# Binding a thioredoxin family protein from Caldilineaceae

A phenylalanine in a surface loop is the landmark of this site on a thioredoxin family protein from Caldilineaceae. Around it lie further loops, a short stretch of strand and the start of a helix. The binder is a minibinder of 82 residues.

Target sequence: MSHKRPVPDGQLVRALDRSTSLPQHRVAIYVSDHCTICAYAHEIADLIRERFPDVELRVIDLSDPGETVPESVFATPTYLLNGQVWSLGNPSPQQVIDTLSKLE

Starting binder: GRRLLKRWNIKNFKGIDFIVEIYQEEKGKILVLTMPYDSKVVEKAMKVIRLLKRIFGKQFSFENPIADRKPDGTIELIFFEN

Backbone model:
Amino acid sequence: MSHKRPVPDGQLVRALDRSTSLPQHRVAIYVSDHCTICAYAHEIADLIRERFPDVELRVIDLSDPGETVPESVFATPTYLLNGQVWSLGNPSPQQVIDTLSKLE
Amino acid sequence: GRRLLKRWNIKNFKGIDFIVEIYQEEKGKILVLTMPYDSKVVEKAMKVIRLLKRIFGKQFSFENPIADRKPDGTIELIFFEN
């Protein structure tokens, strides 16, 4: 009696595909045009895109009309992780890596 | 850059110590609200900001301040002179 499924079969491949469809974590970075240190926030965004490609990342400019801004965002830059303030101000690259690595 | 003009300490506001400072810079004055990093600081900071807006709202803009997170984990919110 085998304790493992034959590989490759369609059920195993589709099961692995379903694991890639699991809910992703979301990062939102709020910036503004008068915020001189927000240039660094774009560097952090690039780091997240490169090192954590499965994270859904958005960079939202408060100057843009039509964006709904959470009440918890009252300064820039502000970083949300799954809707909650993760960083008020720019984190270091190592802080980003430490935080997002724990989600995997 | 910054030359300190005035400092106030808001001790133990809902368990958090806040520092309020006014500095002279090259292009004008700034109001700086300093706080520790704390997972619950956002709600408490919003209350302090409302107080500061009542006191300083004619002198400083409270639209979209800059949040500057320092290496030691403290956060500065920076409000610019009108």

Every structure here is a model, and every gain, loss or tie is a computed estimate rather than a measurement. Each variant is made from the incumbent, the best design so far, and compared with it. Substitutions always refer to the binder.

At the start, the binder's first helix lays Val42, Met46 and Ile49 against the target's Phe74. Binder residues 64 to 69 run from a loop into a strand, with Pro65 and Ala67 hydrogen-bonded, backbone to backbone, to the target's Thr76.

## 1. M46F

With M46F, predicted affinity decreases. Met46 in the binder's helix touches the target's Glu71 and Phe74, whereas phenylalanine reaches only Phe74. A rigid ring may fit here less readily than a flexible chain.

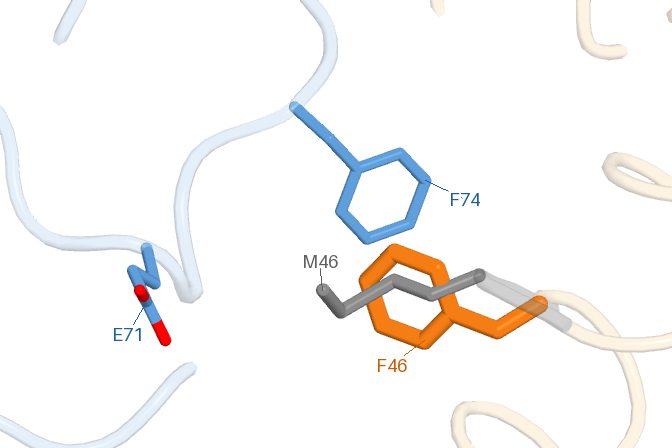
M46F beside target Glu71 and Phe74, with the old side chain gray, the new one orange and target residues blue. Dashes in these pictures mark polar contacts in a single prediction; the description keeps to bonds found in a majority of the models.

## 2. V42Q + A67L

V42Q + A67L scores far below the incumbent. In the helix, Gln42 gives up valine's contact with the target's Val85 and bonds to the backbone of its Ser72. In the strand, Leu67 adds contacts with the target's Phe74 and Ala75, while binder Tyr37 switches its hydrogen bond from target Trp86 to Leu88. Either polarity at 42 or crowding at 67 could be responsible.

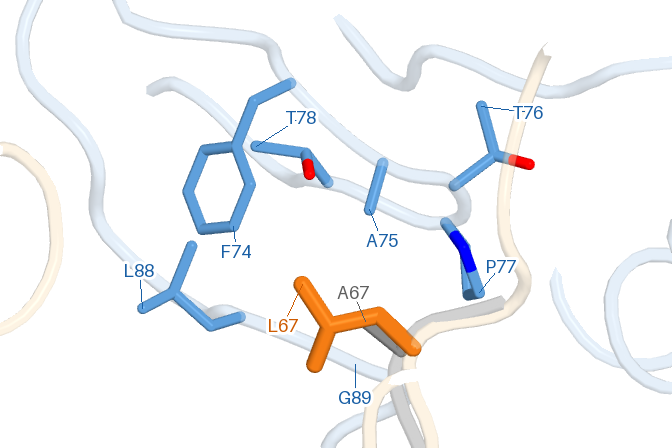
A67L among target Phe74, Ala75, Thr76 and Leu88.

## 3. E63D + P65Q

E63D + P65Q leaves predicted affinity about the same. Binder loop position 63 goes from grazing the target's His34 to making no lasting contact. Gln65 preserves proline's contacts and adds a hydrogen bond to the target's Phe74 backbone, but binder Asn64 loses its bond to His34. These changes may offset each other.

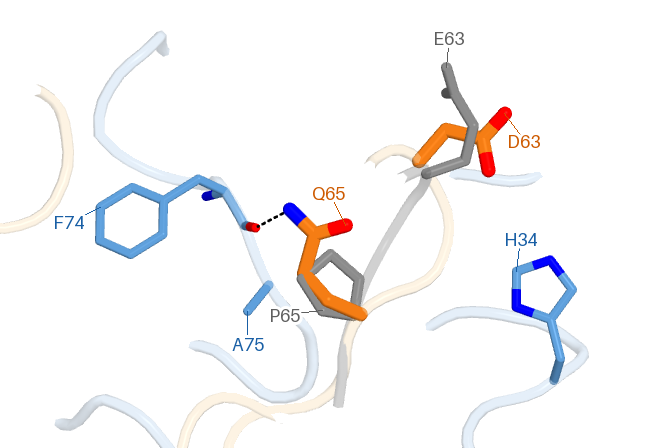
P65Q and E63D with target His34, Phe74 and Ala75.

## 4. M46L

The prediction for M46L is level with the incumbent. Leucine stays against the target's Phe74 and loses Glu71. Since phenylalanine loses the same contact, its penalty more likely reflects size or shape.

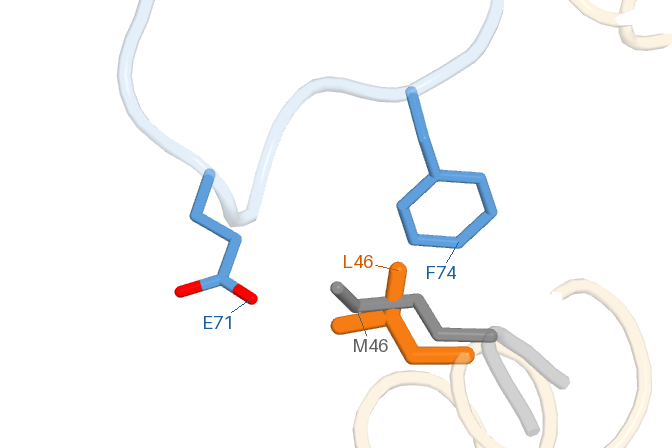
M46L near target Glu71 and Phe74.

## 5. I49V

I49V makes no appreciable difference to the prediction. The shorter helix residue still meets the target's Phe74, so isoleucine's extra carbon appears dispensable.

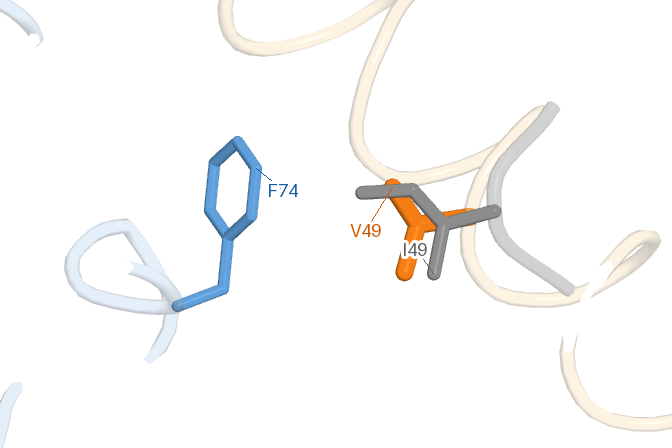
I49V next to target Phe74.

## 6. N64Y

N64Y comes out ahead in the prediction. Asn64, in the binder's loop, offers only a backbone hydrogen bond to the target's His34. Tyrosine retains it and also lies against the target's Leu62, Phe74 and Ala75, probably covering nonpolar surface that asparagine leaves open. Elsewhere, binder Phe80 gains contact with His34, and binder Arg69 leaves target Asn90. This variant becomes the incumbent.

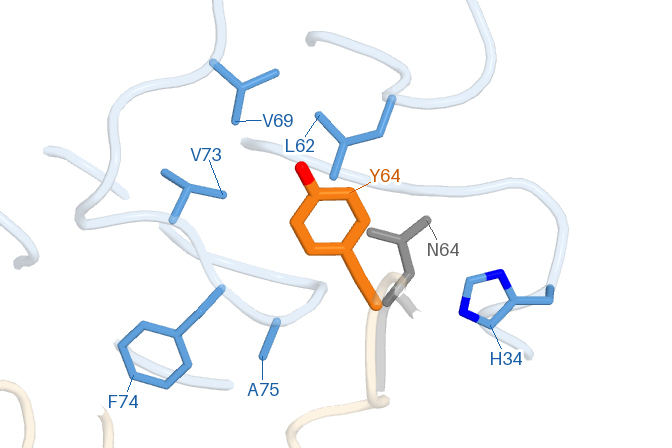
N64Y among target His34, Leu62, Phe74 and Ala75.

## 7. Y64H + P65K

Predicted affinity decreases sharply with Y64H + P65K. His64 loses tyrosine's nonpolar contacts and its bond to the target's His34, which binder Ile66 and Phe80 also leave. Lys65 bonds to the target's Phe74 backbone, but that does not appear to make up the loss.

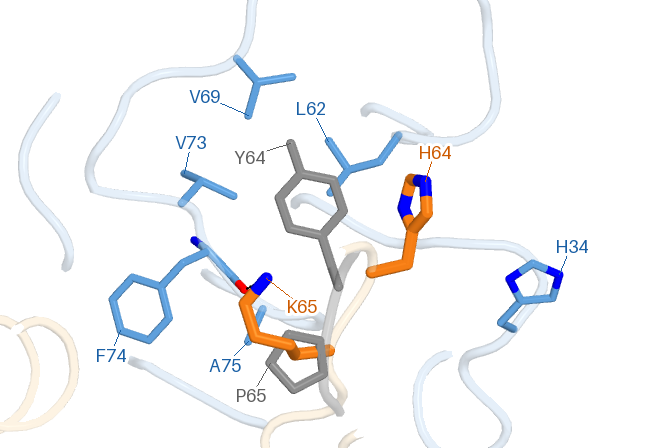
Y64H and P65K with target His34, Leu62, Phe74 and Ala75.

## 8. Y37M

Y37M ties with the incumbent in the prediction. Tyr37, in a binder loop, bonds to the target's Trp86 backbone and rests on its Leu88; methionine only brushes this strand. New contacts elsewhere, including binder Val42 with target Ser72, may compensate, although others with the target's His34 disappear.

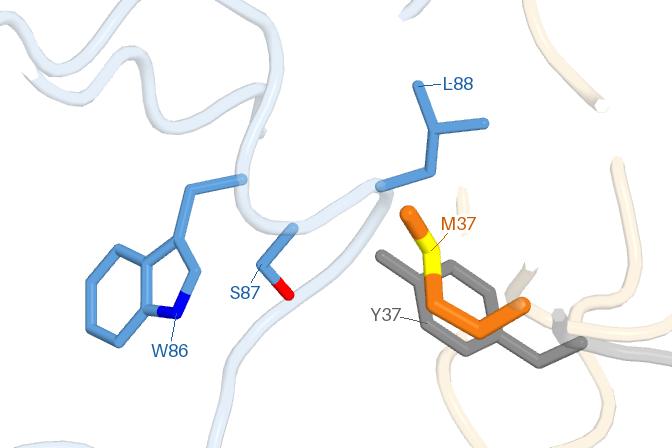
Y37M beside target Trp86, Ser87 and Leu88.

## 9. Y64H

Y64H alone scores below the incumbent. Histidine keeps the backbone bond to the target's His34 and the contact with Leu62, but misses Phe74 and Ala75. The smaller, more polar ring seems unable to span this patch. The milder decline suggests that Lys65 adds to the penalty in variant 7.

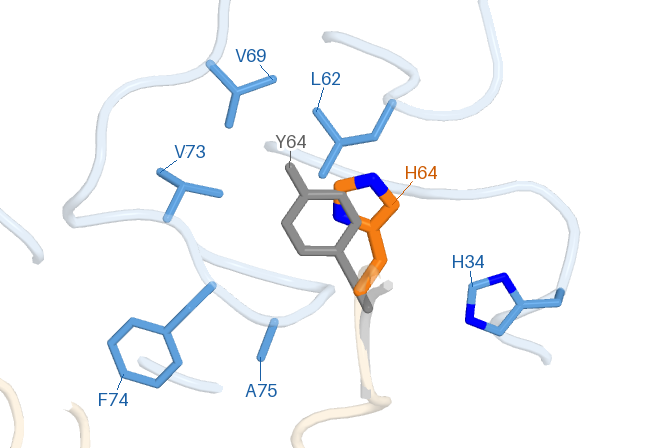
Y64H facing target His34, Leu62, Phe74 and Ala75.

## 10. Y64A

Y64A comes out behind in the prediction. Alanine preserves the backbone bond to the target's His34 but none of the ring's packing, which supports the inference that tyrosine's advantage lies in its side chain.

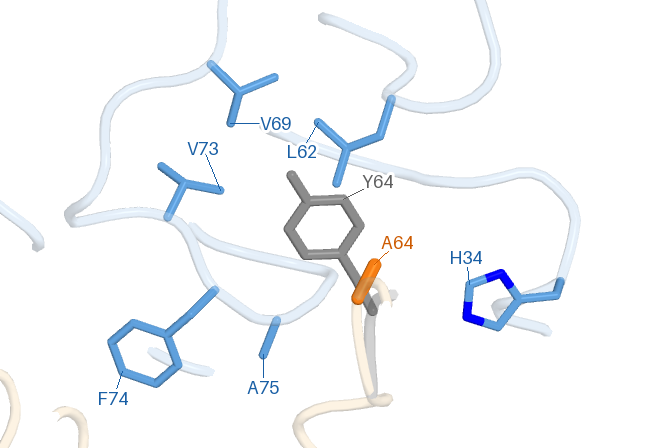
Y64A with target His34, Leu62, Phe74 and Ala75.

## 11. Y37F

Under Y37F, predicted affinity holds steady. Removing the hydroxyl removes the bond to the target's Trp86 backbone, and the ring only skims Leu88. As with methionine, that bond seems expendable in this incumbent.

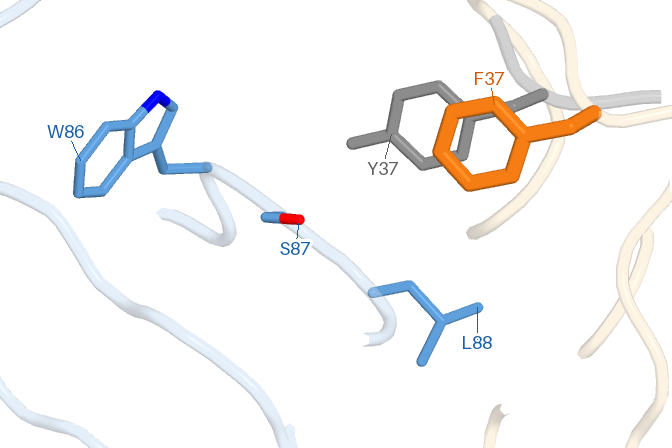
Y37F alongside target Trp86, Ser87 and Leu88.

## 12. L51F + R69Q

With L51F + R69Q, predicted affinity increases. Helix position 51 has no persistent target contact before or after. In the binder's strand, Gln69 maintains arginine's bond to the target's Ser87 and contact with Gly89, and adds a bond to the Leu88 backbone. An amide, able to both donate and accept, suits exposed backbone. Glutamine is the more visible explanation, but an indirect effect of Phe51 cannot be excluded. Both substitutions join Tyr64 in the new incumbent.

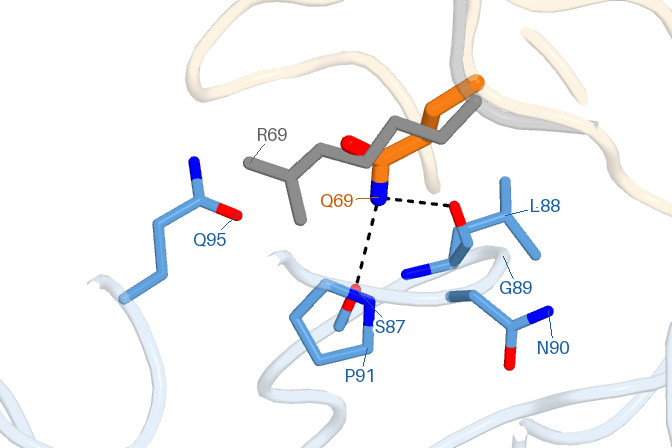
R69Q near target Ser87, Leu88, Gly89 and Asn90.

## 13. Y37F

Made on the new incumbent, Y37F comes out behind in the prediction. Here Tyr37 bonds to the backbone of the target's Leu88 instead of Trp86. Phenylalanine cannot, and both it and binder Val41 lose their packing against Leu88. The hydroxyl's value apparently depends on its partner and surroundings.

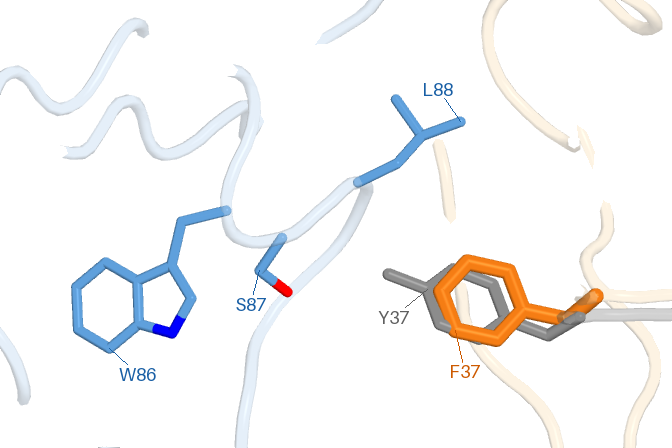
Y37F with target Trp86, Ser87 and Leu88.

## 14. Y64R + Q69E

Y64R + Q69E scores well below the incumbent. Arg64 keeps only the target's Leu62 among tyrosine's partners, and Glu69 loses both hydrogen bonds to the target's strand. Charge plausibly suits neither position, though their shares of the loss are unknown: arginine faces a nonpolar patch, and a carboxylate cannot donate as an amide does.

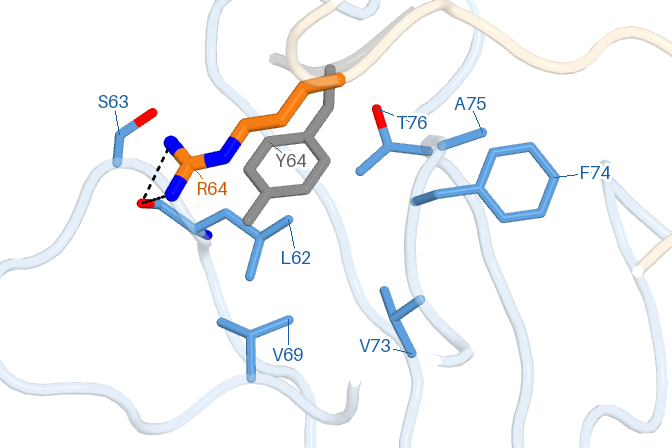
Y64R among target Leu62, Phe74 and Ala75.

## 15. D68E

Predicted affinity is essentially unchanged by D68E. Both acids at this binder strand position lean on the target's Ile37, so the added length seems to offer nothing new.

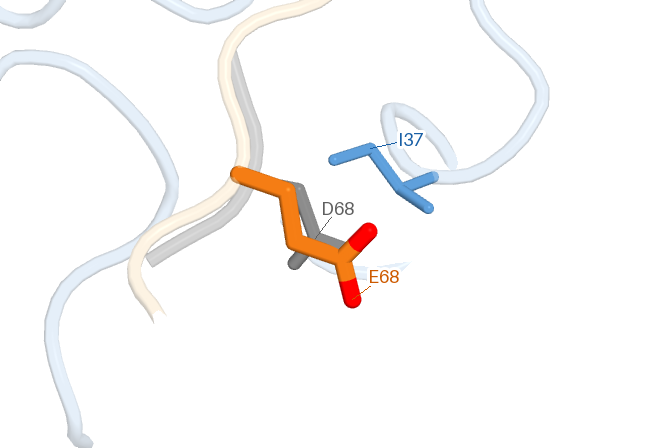
D68E beside target Ile37.

## 16. Y37F + P65S

A large decrease in predicted affinity follows Y37F + P65S. Phe37 again lacks the bond to the target's Leu88. Ser65 holds the backbone bond to the target's Thr76 and gains one to Phe74, but loses proline's packing on Ala75. The drop exceeds that of Y37F alone, suggesting a further cost from serine, perhaps through a looser loop.

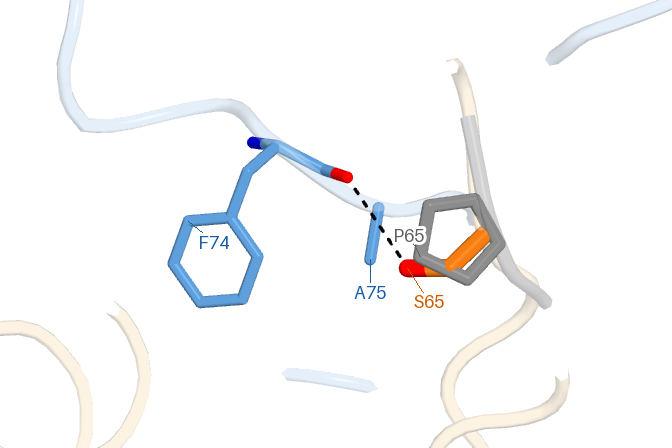
P65S next to target Phe74 and Ala75.

## 17. Y64N + A67P

Y64N + A67P falls far behind in the prediction. Asn64 surrenders the ring's packing. Pro67 touches more target residues than alanine, but has no backbone NH to donate, and the bonds from binder positions 65 and 67 to target Thr76 both vanish. Binder Tyr37 also loses its bond to target Leu88. Broken backbone pairing probably compounds the loss of tyrosine.

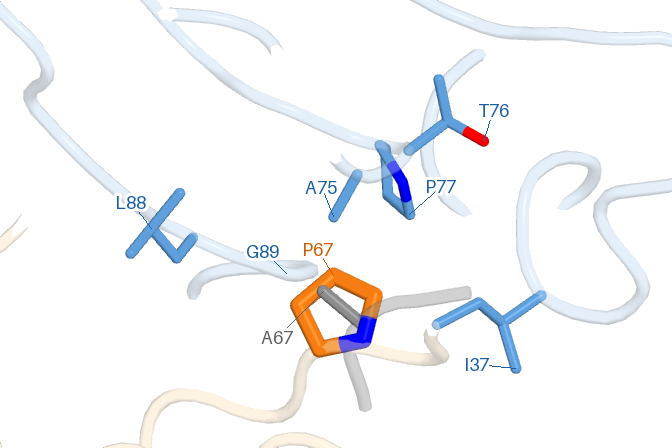
A67P among target Ala75, Thr76, Pro77, Leu88 and Gly89.

## 18. A45V + Y64A

A45V + Y64A scores below the incumbent. In the helix, Val45 keeps alanine's contact with the target's Phe74 and reaches Leu88, which binder Val41 leaves. Ala64 gains a backbone bond to the target's His34 but forfeits Leu62, Phe74 and Ala75. Y64A alone is also unfavorable in variant 10, so valine's own effect remains uncertain.

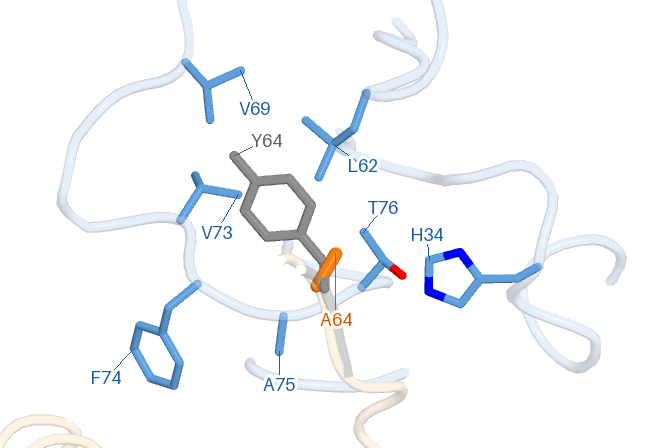
Y64A near target His34, Leu62, Phe74 and Ala75.

## What the target wants

The best design is variant 12, carrying L51F + N64Y + R69Q. It scores far above the starting binder, and its interface is predicted with confidence.

Final binder: GRRLLKRWNIKNFKGIDFIVEIYQEEKGKILVLTMPYDSKVVEKAMKVIRFLKRIFGKQFSFEYPIADQKPDGTIELIFFEN

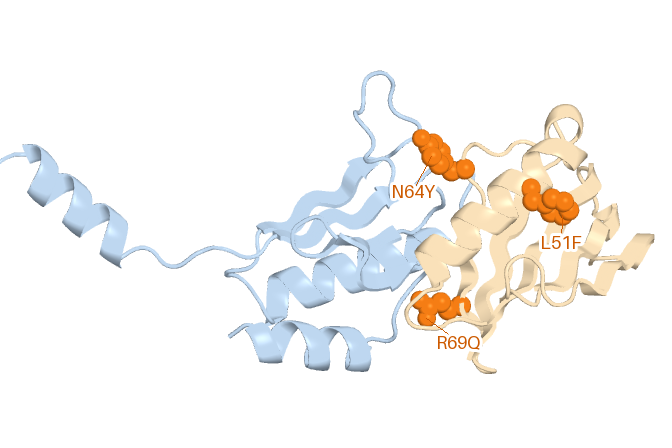
The final complex, with the target pale blue, the binder pale orange and side chains that differ from the start as orange spheres.

The predictions favor a nonpolar surround for the target's Phe74. Binder Val42, Ala45, Met46 and Ile49 supply one side, where leucine at 46 and valine at 49 are tolerated but phenylalanine at 46 is not. Tyr64 extends the cover across the target's Leu62 and Ala75, and is preferred to the smaller or more polar residues tried there.

Through the middle, the predictions favor intact backbone pairing of binder Pro65 and Ala67 with the target's Thr76, while binder Ile66 and an acid at 68 rest on the target's Ile37. At the target's Ser87 and Leu88, they favor neutral hydrogen-bonding groups, binder Tyr37 and Gln69 (the latter selected together with Phe51), beside nonpolar packing from binder Val41 and Ile75.

The predictions argue against removing the ring at binder position 64, or the hydroxyl at 37 once it bonds to the target's Leu88. Glutamine at 42, lysine or serine at 65, leucine or proline at 67 and glutamate at 69 also warrant caution, although each appears only within an unfavorable pair.